Reading a Binder Swap by Swap: Glucosamine-6-phosphate Deaminase

The target is bacterial glucosamine-6-phosphate deaminase, an enzyme of amino sugar metabolism, and the binder is a 67-residue minibinder built mostly from helices. The site poses a mixed chemical problem. Part of it is greasy and aromatic, part carries positive charge, and part is loop whose backbone is open to hydrogen bonds. A binder has to satisfy all three at once.

Target sequence: MEIIVCKDYEEMSRRAAELAAEGLRQRPDGLLSFAGGETPLGTVHVFADMVNRREVDISRAHYVSLDEWVGLSNADEGSCGLFNNRELLARLKKPFAACRIINGAAENMEAERDALNAYFAQYGPLTVSVLGVGMNGHLGFNEDGVSFDLDAHIVPLSETTKRVMSKYFGEKFHPTHGISQGIRQIMAAERVILIANGAHKADIIQKAVTGPVTNSVPASVLQNHPKCYVVLDEAAAAKL
Starting binder sequence: DDDELDREFRELFEFFEDVLDDEELDELEDLFFSNEDGDEFLESFKSSAMYRRLRNNQGSFLSFLFQ

Predicted structure:
């Protein structure tokens, strides 16, 4: 792991985008994936701007999304698909050569999983994987206890998740599954860029970077990756 | 106990870390640890500016989570 501590969220985002662009320059027909959400938003925007300024050429590159809620389409608010479409793809002046965004509203989710794995067989392995990390160490929907030998899979949400959300919101928590790239696909990437910001991430970053490699902390597997960058703001790095 | 409460907060936090900014996440933490009763937490959360923003911008996602 190479640890990069940035002064703030904006520098973290710029540095992560630069590392992603570097990976694609080394393999211009490569496969790229970004996690969604508030943490990677700045990275995704900086990367799109770099493409539009012609600092990196994606005309031969391929894209794949990381994960999705089963039950949400690419147009639904809160979906990872809408994030990818709105914050990355719609901002690009030139498209990727091919793009696969997971459809959580597919009628047959086993077929969607199989199509995602076929896409990896055609265009993979990943050239660049940009990942956030959950406070429990998850990567995408690769949660506590996940097998590190999985490719893309449909994953049941934990009973703990359902219990906690029902307890604090007083209503039945409706989602039951996610669909995600597997740890084997992430670990096969030529480079992984793990990003985190904020003090609330300091504990899990310490465990993932310095603790034992264990599927109780899925992100800890990245210690074994031959080219992993961990790009943090000062608050997230506070316990390193 | 404190370890259990921390685990429950981490579970709850994971669903909001992608849709709340850092200031809103700090407020969520304050609401959670200030309200040991789930009904009080929920009332406080639903009264917050962060909830109003989420409902206005991501109301269908909230409905997906809690139908």
């Amino acid at each position: 792991m190479e640890i990069i501590v940035c002064k703030d969220y904006e520098e973290m985002s710029r540095r992560a985008a630069e590392l992603a662009a570097e990976g694609l320059r080394q393999r211009p027909d490569g496969l790229l994936s970004f996690a969604g959400g508030e943490t990677p938003l700045g990275t995704v925007h900086v990367f799109a701007d770099m493409v539009n300024r012609r600092e990196v050429d994606i005309s031969r590159a391929h894209y794949v999304s990381l994960d999705e809620w089963v039950g949400l389409s690419n147009a639904d608010e809160g979906s990872c698909g809408l994030f990818n479409n709105r914050e990355l793809l719609a901002r690009l002046k030139k498209p990727f050569a091919a793009c696969r965004i997971i459809n959580g509203a597919a009628e047959n989710m086993e077929a969607e999983r199989d199509a995602l794995n076929a896409y990896f067989a055609q265009y993979g392995p990943l050239t660049v994987s940009v990942l956030g990390v959950g406070m429990n160490g998850h990567l995408g929907f690769n949660e506590d206890g996940v097998s590190f030998d999985l490719d893309a899979h449909i994953v049941p949400l934990s009973e703990t998740t359902k219990r906690v959300m029902s307890k604090y919101f007083g209503e039945k928590f409706h989602p039951t599954h996610g669909i995600s790239q597997g740890i084997r696909q992430i670990m096969a990437a030529e480079r992984v860029i793990l990003i985190a910001n904020g003090a609330h991430k300091a504990d899990i970053i310490q465990k993932a970077v310095t603790g034992p490699v264990t599927n109780s902390v899925p992100a800890s597997v990245l210690q074994n990756h031959p080219k992993c960058y961990v790009v943090l703001d000062e608050a997230a790095a506070a316990k390193l | 106990d404190d370890d259990e409460l921390d685990r429950e907060f981490r579970e709850l936090f994971e669903f909001f870390e992608d849709v709340l900014d850092d200031e809103e996440l700090d407020e969520l933490e304050d609401l959670f640890f200030s309200n040991e009763d789930g009904d009080e937490f929920l009332e406080s959360f639903k009264s917050s500016a962060m909830y109003r923003r989420l409902r206005n911008n991501q109301g269908s996602f909230l409905s997906f989570l809690f139908q």

On the target, the greasy part includes Trp69, Leu72, Met165, Phe169, Phe173 and Pro175. The positive charge comes from Arg163, Lys167 and Lys201, and the loops include Gly78 and Asn136. Every structure and every verdict below is computed, and no experiment stands behind any of them. Each trial is compared with the parent sequence, meaning the best design so far, which changes only when a variant is predicted to beat it.

Trial 1. The swaps are tyrosine in place of Val19 and arginine in place of Lys46. In silico, the double variant's affinity improves over the parent sequence. Val19 sits in the loop after the binder's first helix and only grazes the target's Glu38. Tyr19 hydrogen-bonds to the target's Trp69 and to the backbone of Gly78, and packs against Gly78. Residue 46, in the third helix, has no steady target contact before or after. The new polar contacts of Tyr19 probably help, though the two swaps are not separated. Both are carried forward.

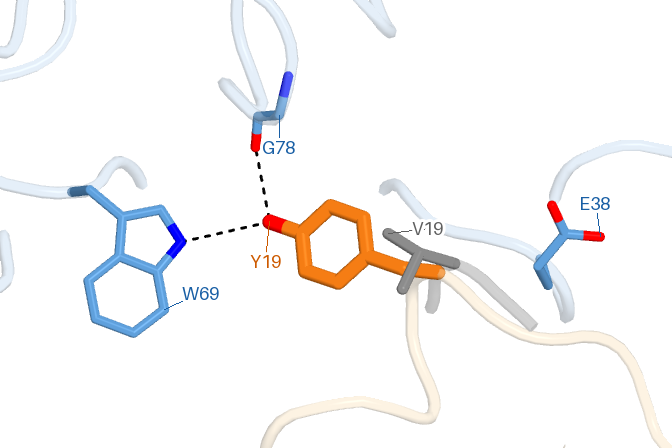
Tyrosine in place of Val19, with the old side chain in gray, the new one in orange and the target's Glu38, Trp69 and Gly78 in blue. In every panel, a dashed line is a polar contact in that particular model; a bond that most other predictions lack is treated as absent in the text.

Trial 2. The swap is phenylalanine in place of Glu14, in the first helix. Following it, this binder is predicted to bind the target as tightly as the parent sequence. Glu14 hydrogen-bonds to the target's Asn136 and His138 and to the backbone of Met135 and Asn136, but lies near the like charge of Glu143. Phe14 gives up those hydrogen bonds and packs on His138, Phe141 and Glu143. Perhaps the greasy contact and the relief from like charge offset the lost polar ones. The parent sequence stays.

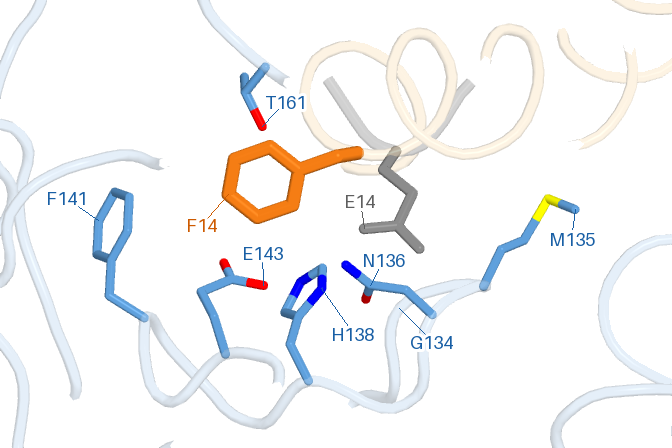
Phenylalanine in place of Glu14, near the target's Met135, Asn136, His138, Phe141 and Glu143.

Trial 3. The swaps are tyrosine in place of Phe13 and lysine in place of Glu17, both in the first helix. If they are introduced together, the predicted verdict for binding is impairment. Phe13 packs on the target's Met135 and His200, while Glu17 forms a salt bridge with Lys201. In the variant the whole pose shifts: Tyr13 has no steady contact, Lys17 only grazes Met135, and the binder's Glu8 loses its contacts with Val164 and Tyr168. Lysine puts positive charge where the target already has it, a likely part of the problem, but the pair is not separated here. The parent sequence stays.

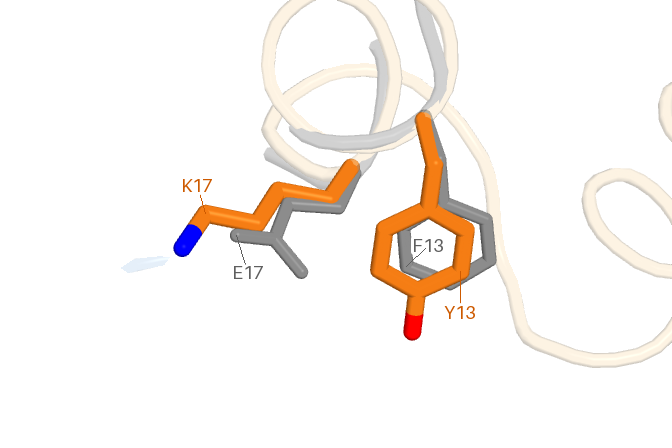
Lysine in place of Glu17 and tyrosine in place of Phe13, with the old binder laid onto the new pose; no target residue lies close enough to be drawn.

Trial 4. Logged: threonine in place of Glu8, in the first helix. Predicted affinity for the target: much worsened. Glu8 makes salt bridges with the target's Arg163 and Lys167, hydrogen-bonds to Tyr168 and packs on Val164, Lys167 and Tyr168. The model cannot place the variant reliably, so there are no new contacts to compare. The likely reason is that threonine is shorter and has no charge to offer the two basic residues. The parent sequence stays.

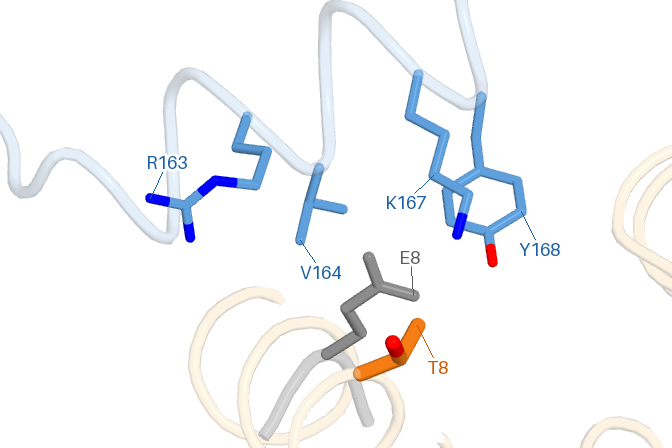
Threonine in place of Glu8, near the target's Arg163, Val164, Lys167 and Tyr168.

Trial 5. The swap is isoleucine in place of Phe15, in the first helix. The variant is modelled to engage the target more strongly than the parent sequence does. Phe15 packs on the target's Trp69, Met165 and Phe173. Ile15 keeps Met165 and Phe173 but trades Trp69 for Thr161, and the binder's Leu12 loses its contact with Val164. Contacts are exchanged rather than added, so they do not explain the gain. Ile15 is carried forward.

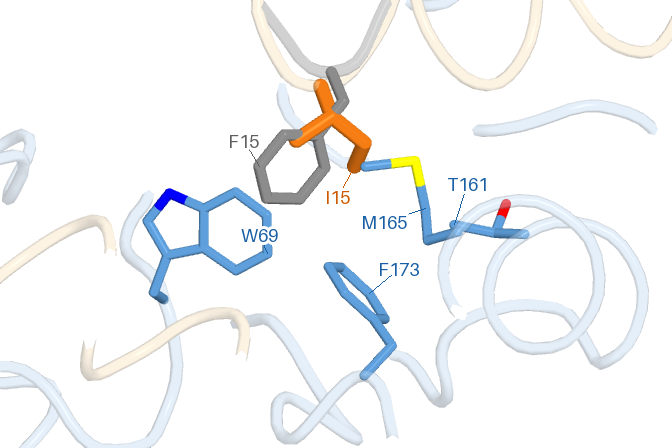
Isoleucine in place of Phe15, near the target's Trp69, Thr161, Met165 and Phe173.

Trial 6. The swap is valine in place of Leu65, near the end of the fourth helix. In silico, the variant's affinity declines relative to the parent sequence. Leu65 packs on the target's Phe173 and Pro175, and its backbone pairs with that of His174. Val65 keeps the backbone bond and Phe173 but loses Pro175. Nearby, the binder's Phe61 loses Leu72 and Phe66 loses Phe173. The smaller side chain probably fills this greasy spot less well. The parent sequence stays.

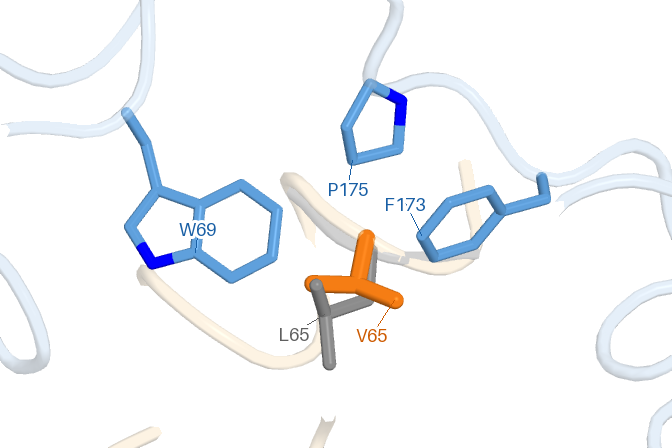
Valine in place of Leu65, near the target's Trp69, Phe173 and Pro175.

Trial 7. The swap is tyrosine in place of Phe13, this time alone. Following it, this binder is predicted to bind the target as tightly as the parent sequence. Phe13 packs on the target's Met135 and His200; Tyr13 keeps both and adds Lys201. Elsewhere, the binder's Asp26 loses a hydrogen bond to His200. Tyrosine is still a large aromatic, which may be why it is tolerated. The result also shifts suspicion for trial 3 toward Lys17, or toward the combination. The parent sequence stays.

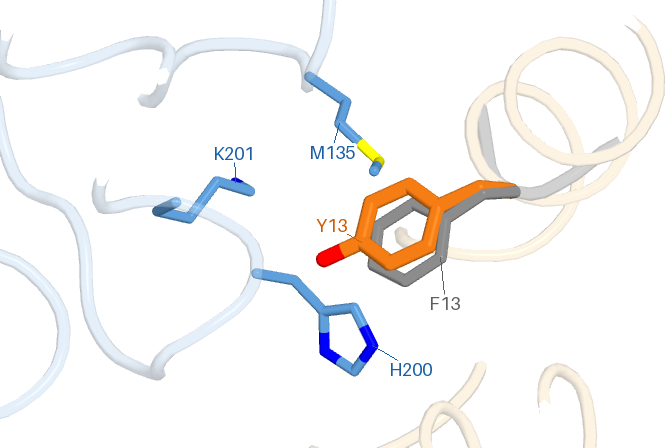
Tyrosine in place of Phe13, near the target's Met135, His200 and Lys201.

Trial 8. The swaps are serine in place of Ile15 and leucine in place of Phe61. If they are introduced, the predicted verdict for binding is severe impairment. Ile15 packs on the target's Thr161, Met165 and Phe173, while Phe61, in the fourth helix, packs on Trp69, Leu72 and Gly78. The variant's pose is too uncertain to read. Small, polar serine is a poor match for a greasy surface, and leucine gives up an aromatic ring, but the two effects cannot be told apart. The parent sequence stays.

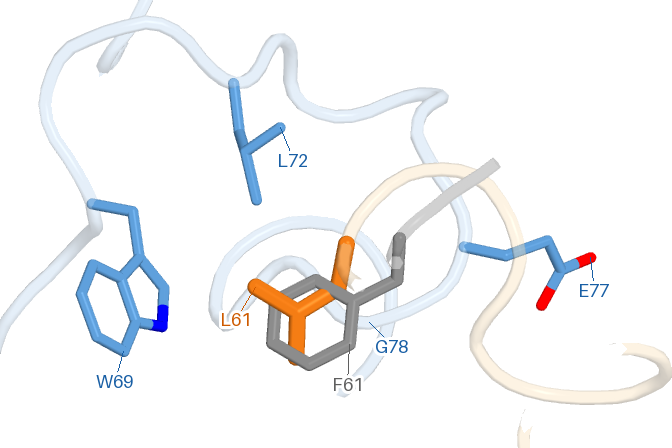
Leucine in place of Phe61, near the target's Trp69, Leu72, Glu77 and Gly78.

Trial 9. Logged: tyrosine in place of Glu17 and leucine in place of Phe32. Predicted affinity for the target: much worsened. Glu17 forms a salt bridge with the target's Lys201; Tyr17 packs on Lys201 and Gly134 instead. Phe32, in the second helix, packs on the target's Tyr168, whereas Leu32 has no steady contact. The lost charge pairing and the lost aromatic contact are both plausible causes, and the trial does not rank them. The parent sequence stays.

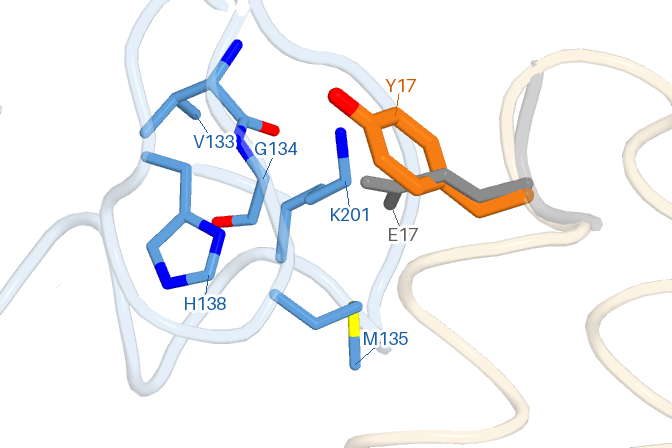
Tyrosine in place of Glu17, near the target's Val133, Gly134, Met135, His138 and Lys201.

Trial 10. The swap is arginine in place of Gln58, at the start of the fourth helix. The variant is modelled to engage the target as strongly as the parent sequence does. Gln58 only grazes the target's Glu77 and Gly78. Arg58 packs on Glu77 and forms a salt bridge with it, but also comes near the like charge of Arg86. That repulsion may cancel the new attraction. The parent sequence stays.

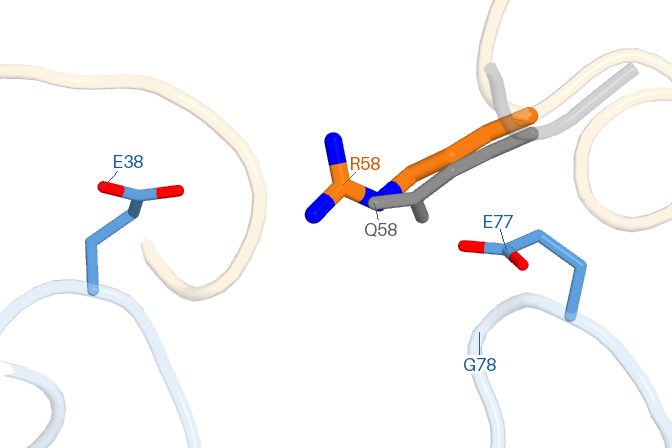
Arginine in place of Gln58, near the target's Glu38, Glu77 and Gly78.

Trial 11. The swaps are arginine in place of Asp18 and glycine in place of Ser60. In silico, the double variant's affinity improves over the parent sequence. Residue 18, in the loop after the first helix, keeps its packing on the target's Gly37 and its backbone pairing with Glu38, and Arg18 adds a salt bridge with Asp67. Gly60, in the fourth helix, keeps its backbone hydrogen bond to Glu77 but loses the one from the serine side chain. The new charge pairing is a likely contributor, though the swaps came together. Both are carried forward.

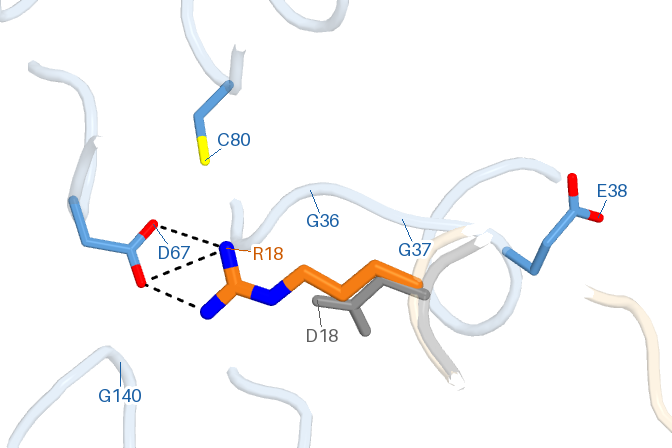
Arginine in place of Asp18, near the target's Gly36, Gly37, Glu38 and Asp67.

Trial 12. The swaps are leucine in place of Glu4 and valine in place of Glu8, both in the first helix. Following them, this binder is predicted to bind the target far less tightly. Glu4 only grazes the target's Arg163, and Leu4 has no steady contact. Val8 still packs on the target's Val164 and Tyr168, but the salt bridges to Arg163 and Lys167 and the hydrogen bond to Tyr168 are gone. Packing without charge seems not to suffice here, in keeping with trial 4, though Leu4 may contribute. The parent sequence stays.

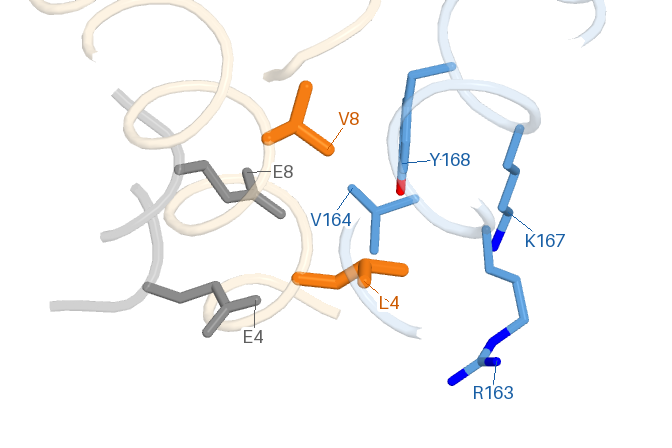
Valine in place of Glu8 and leucine in place of Glu4, near the target's Arg163, Val164, Lys167 and Tyr168.

Trial 13. The swap is again arginine in place of Gln58, now in a parent sequence that carries Arg18 and Gly60. If it is introduced, the predicted verdict for binding is severe impairment. In this parent sequence Gln58 hydrogen-bonds to the backbone of the target's Gly78; Arg58 has no steady contact, and the salt bridge seen in trial 10 does not form. Losing that hydrogen bond may matter, but the contacts do not show why the same swap fares so differently in the two settings. The parent sequence stays.

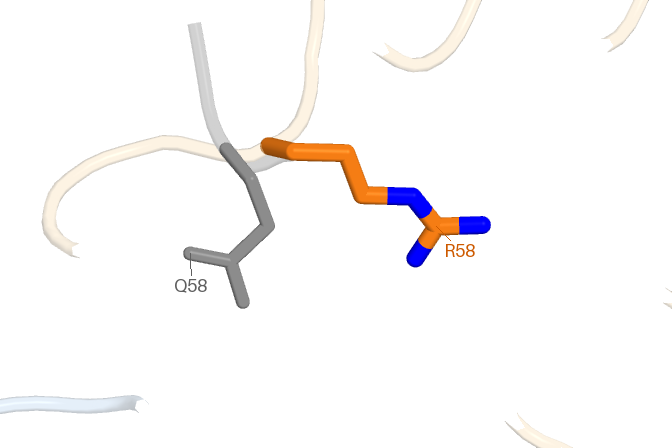
Arginine in place of Gln58, with the old binder laid onto the new pose; no target residue lies close enough to be drawn.

Trial 14. Logged: tryptophan in place of Leu65. Predicted affinity for the target: much worsened. Leu65 packs on the target's Phe173 and Pro175 and pairs through its backbone with His174. Trp65 packs on both and adds Trp69 and Met165, yet the backbone pairing is lost, as are the contacts of the binder's Ile15 with Phe173 and Phe16 with Met165. The side chain is probably too large to fit without disturbing its neighbors. The parent sequence stays.

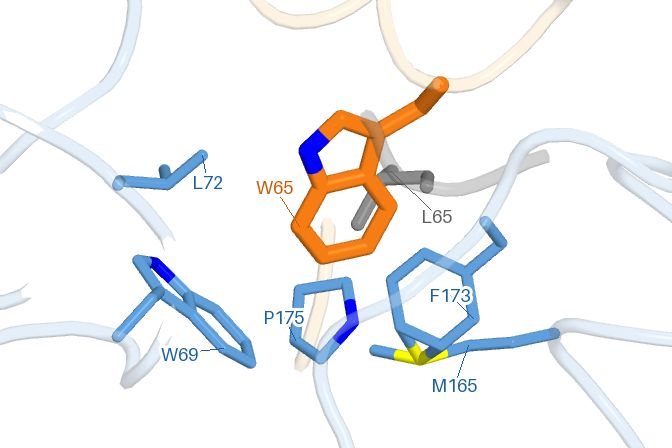
Tryptophan in place of Leu65, near the target's Trp69, Leu72, Met165, Phe173 and Pro175.

Trial 15. The swaps are glutamine in place of Glu11 and proline in place of Glu17, both in the first helix. The variant is modelled to engage the target far less strongly than the parent sequence does. Glu11 packs on the target's Thr160 and Val164 and hydrogen-bonds to Thr161, while Glu17 holds its salt bridge with Lys201. No dependable pose emerges for the variant. Both swaps remove negative charge, and proline tends to disrupt helices, so either could be to blame. The parent sequence stays.

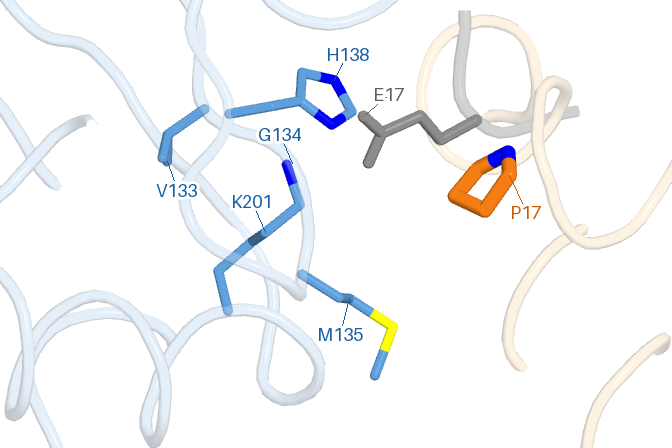
Proline in place of Glu17, with the variant laid onto the earlier design's pose, near the target's Val133, Gly134, Met135, His138 and Lys201.

Trial 16. The swaps are isoleucine in place of Leu20 and serine in place of Phe64. In silico, the double variant's affinity declines sharply relative to the parent sequence. Residue 20, in the loop, grazes the target's Glu38 either way. Phe64, in the fourth helix, packs on Trp69, Gly71, Leu72, His174 and Pro175. Ser64 keeps only Leu72 and gains a hydrogen bond to the backbone of Glu77. Losing a large aromatic from a greasy surface is the likelier cause, though the swaps are not separated. The parent sequence stays.

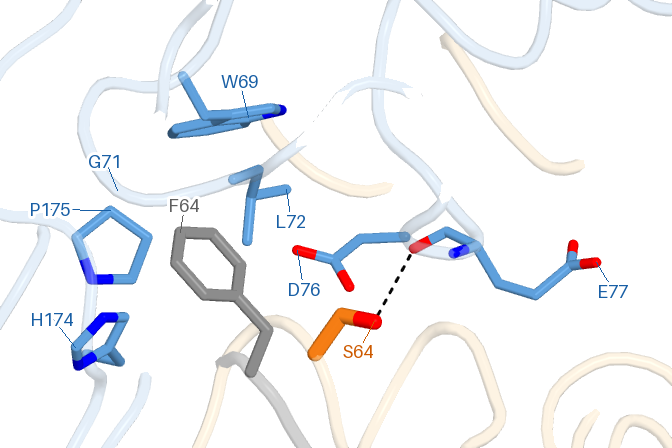
Serine in place of Phe64, near the target's Trp69, Gly71, Leu72, Glu77, His174 and Pro175.

Trial 17. The swaps are histidine in place of Gln58 and valine in place of Leu65. Following them, this binder is predicted to bind the target less tightly. Gln58 hydrogen-bonds to the backbone of the target's Gly78, which His58 only grazes. Val65 keeps Leu65's packing on Phe173 and Pro175 and its backbone pairing with His174. The binder's Gly59 and Gly60 lose their backbone hydrogen bonds to Glu77. The missing polar contacts may explain the decline, but valine also fared worse alone in trial 6. The parent sequence stays.

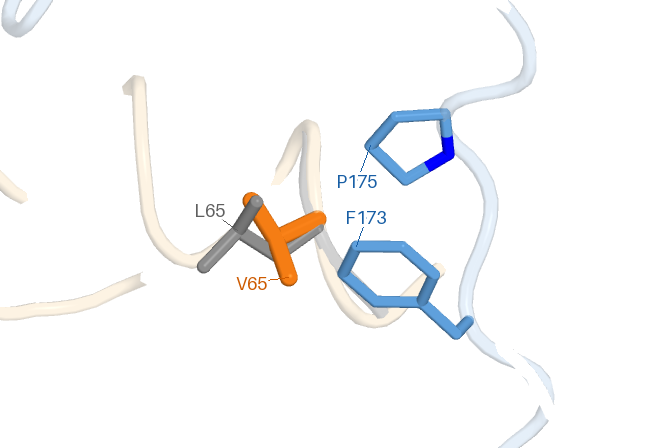
Valine in place of Leu65, near the target's Phe173 and Pro175.

Trial 18. The swap is proline in place of Gly38, in the third helix. If it is introduced, the predicted verdict for binding is improvement. Gly38 only grazes the target's Lys167 and Tyr168, while Pro38 packs on both. Glycine has no side chain to offer, so the added surface probably helps. Pro38 is carried forward.

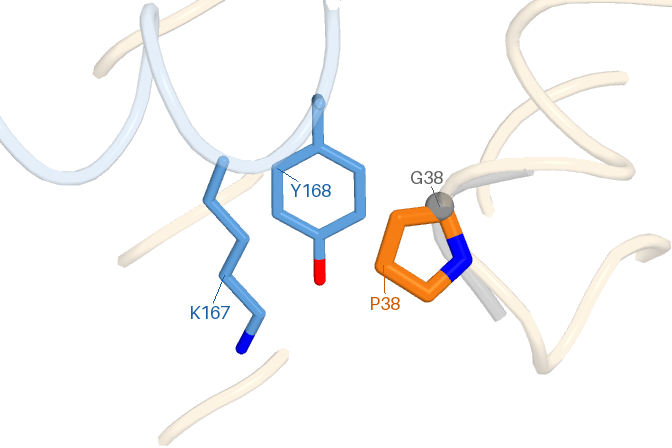
Proline in place of Gly38, near the target's Lys167 and Tyr168.

The best design overall is therefore the one from trial 18. It carries Ile15, Arg18, Tyr19, Pro38, Arg46 and Gly60, and is predicted to bind far better than the starting binder.

Final binder sequence: DDDELDREFRELFEIFERYLDDEELDELEDLFFSNEDPDEFLESFRSSAMYRRLRNNQGGFLSFLFQ

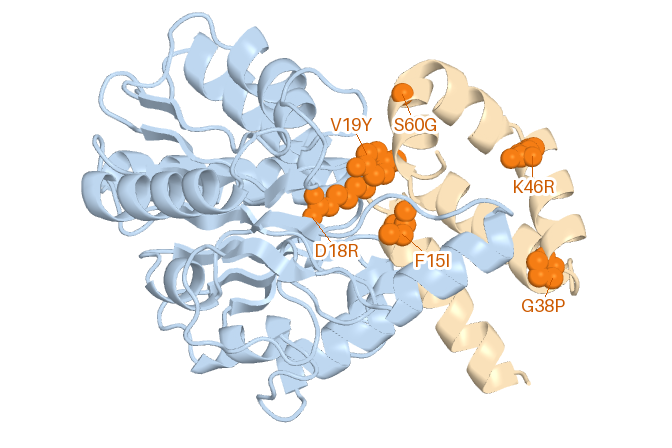
The whole final complex, with the target in pale blue, the binder in pale orange and the side chains that differ from the start as orange spheres.

What does this target want from a binder? The predictions favor negative charge on the first helix, facing the target's basic residues. Glu8 serves Lys167 and Tyr168, and neither threonine nor valine replaces it, although valine was tried alongside another swap. Glu17 serves Lys201; lysine, tyrosine and proline there all accompany losses, each time with a second swap present. At the loop that follows, the preference reverses: Arg18 can pair with the target's Asp67, and Tyr19 can reach Trp69 and Gly78. Both arrived with partners, so their credit is provisional.

The greasy surface calls for side chains of fitting size. Position 15 favors isoleucine over phenylalanine, and position 65 favors leucine over smaller valine or larger tryptophan. Phe61 and Phe64 look best left as large aromatics, though each was tested only in a pair. Position 13 accepts phenylalanine or tyrosine, and position 14 accepts glutamate or phenylalanine. Proline at 38 adds useful contact with Lys167 and Tyr168. Gln58 is the safe choice in the final setting, since arginine there went from neutral to very harmful as the surrounding sequence changed.

What to avoid, then, is positive charge facing Lys201, uncharged replacements for Glu8, and small polar residues on the greasy surface. Above all, a swap should be judged again whenever the sequence around it changes.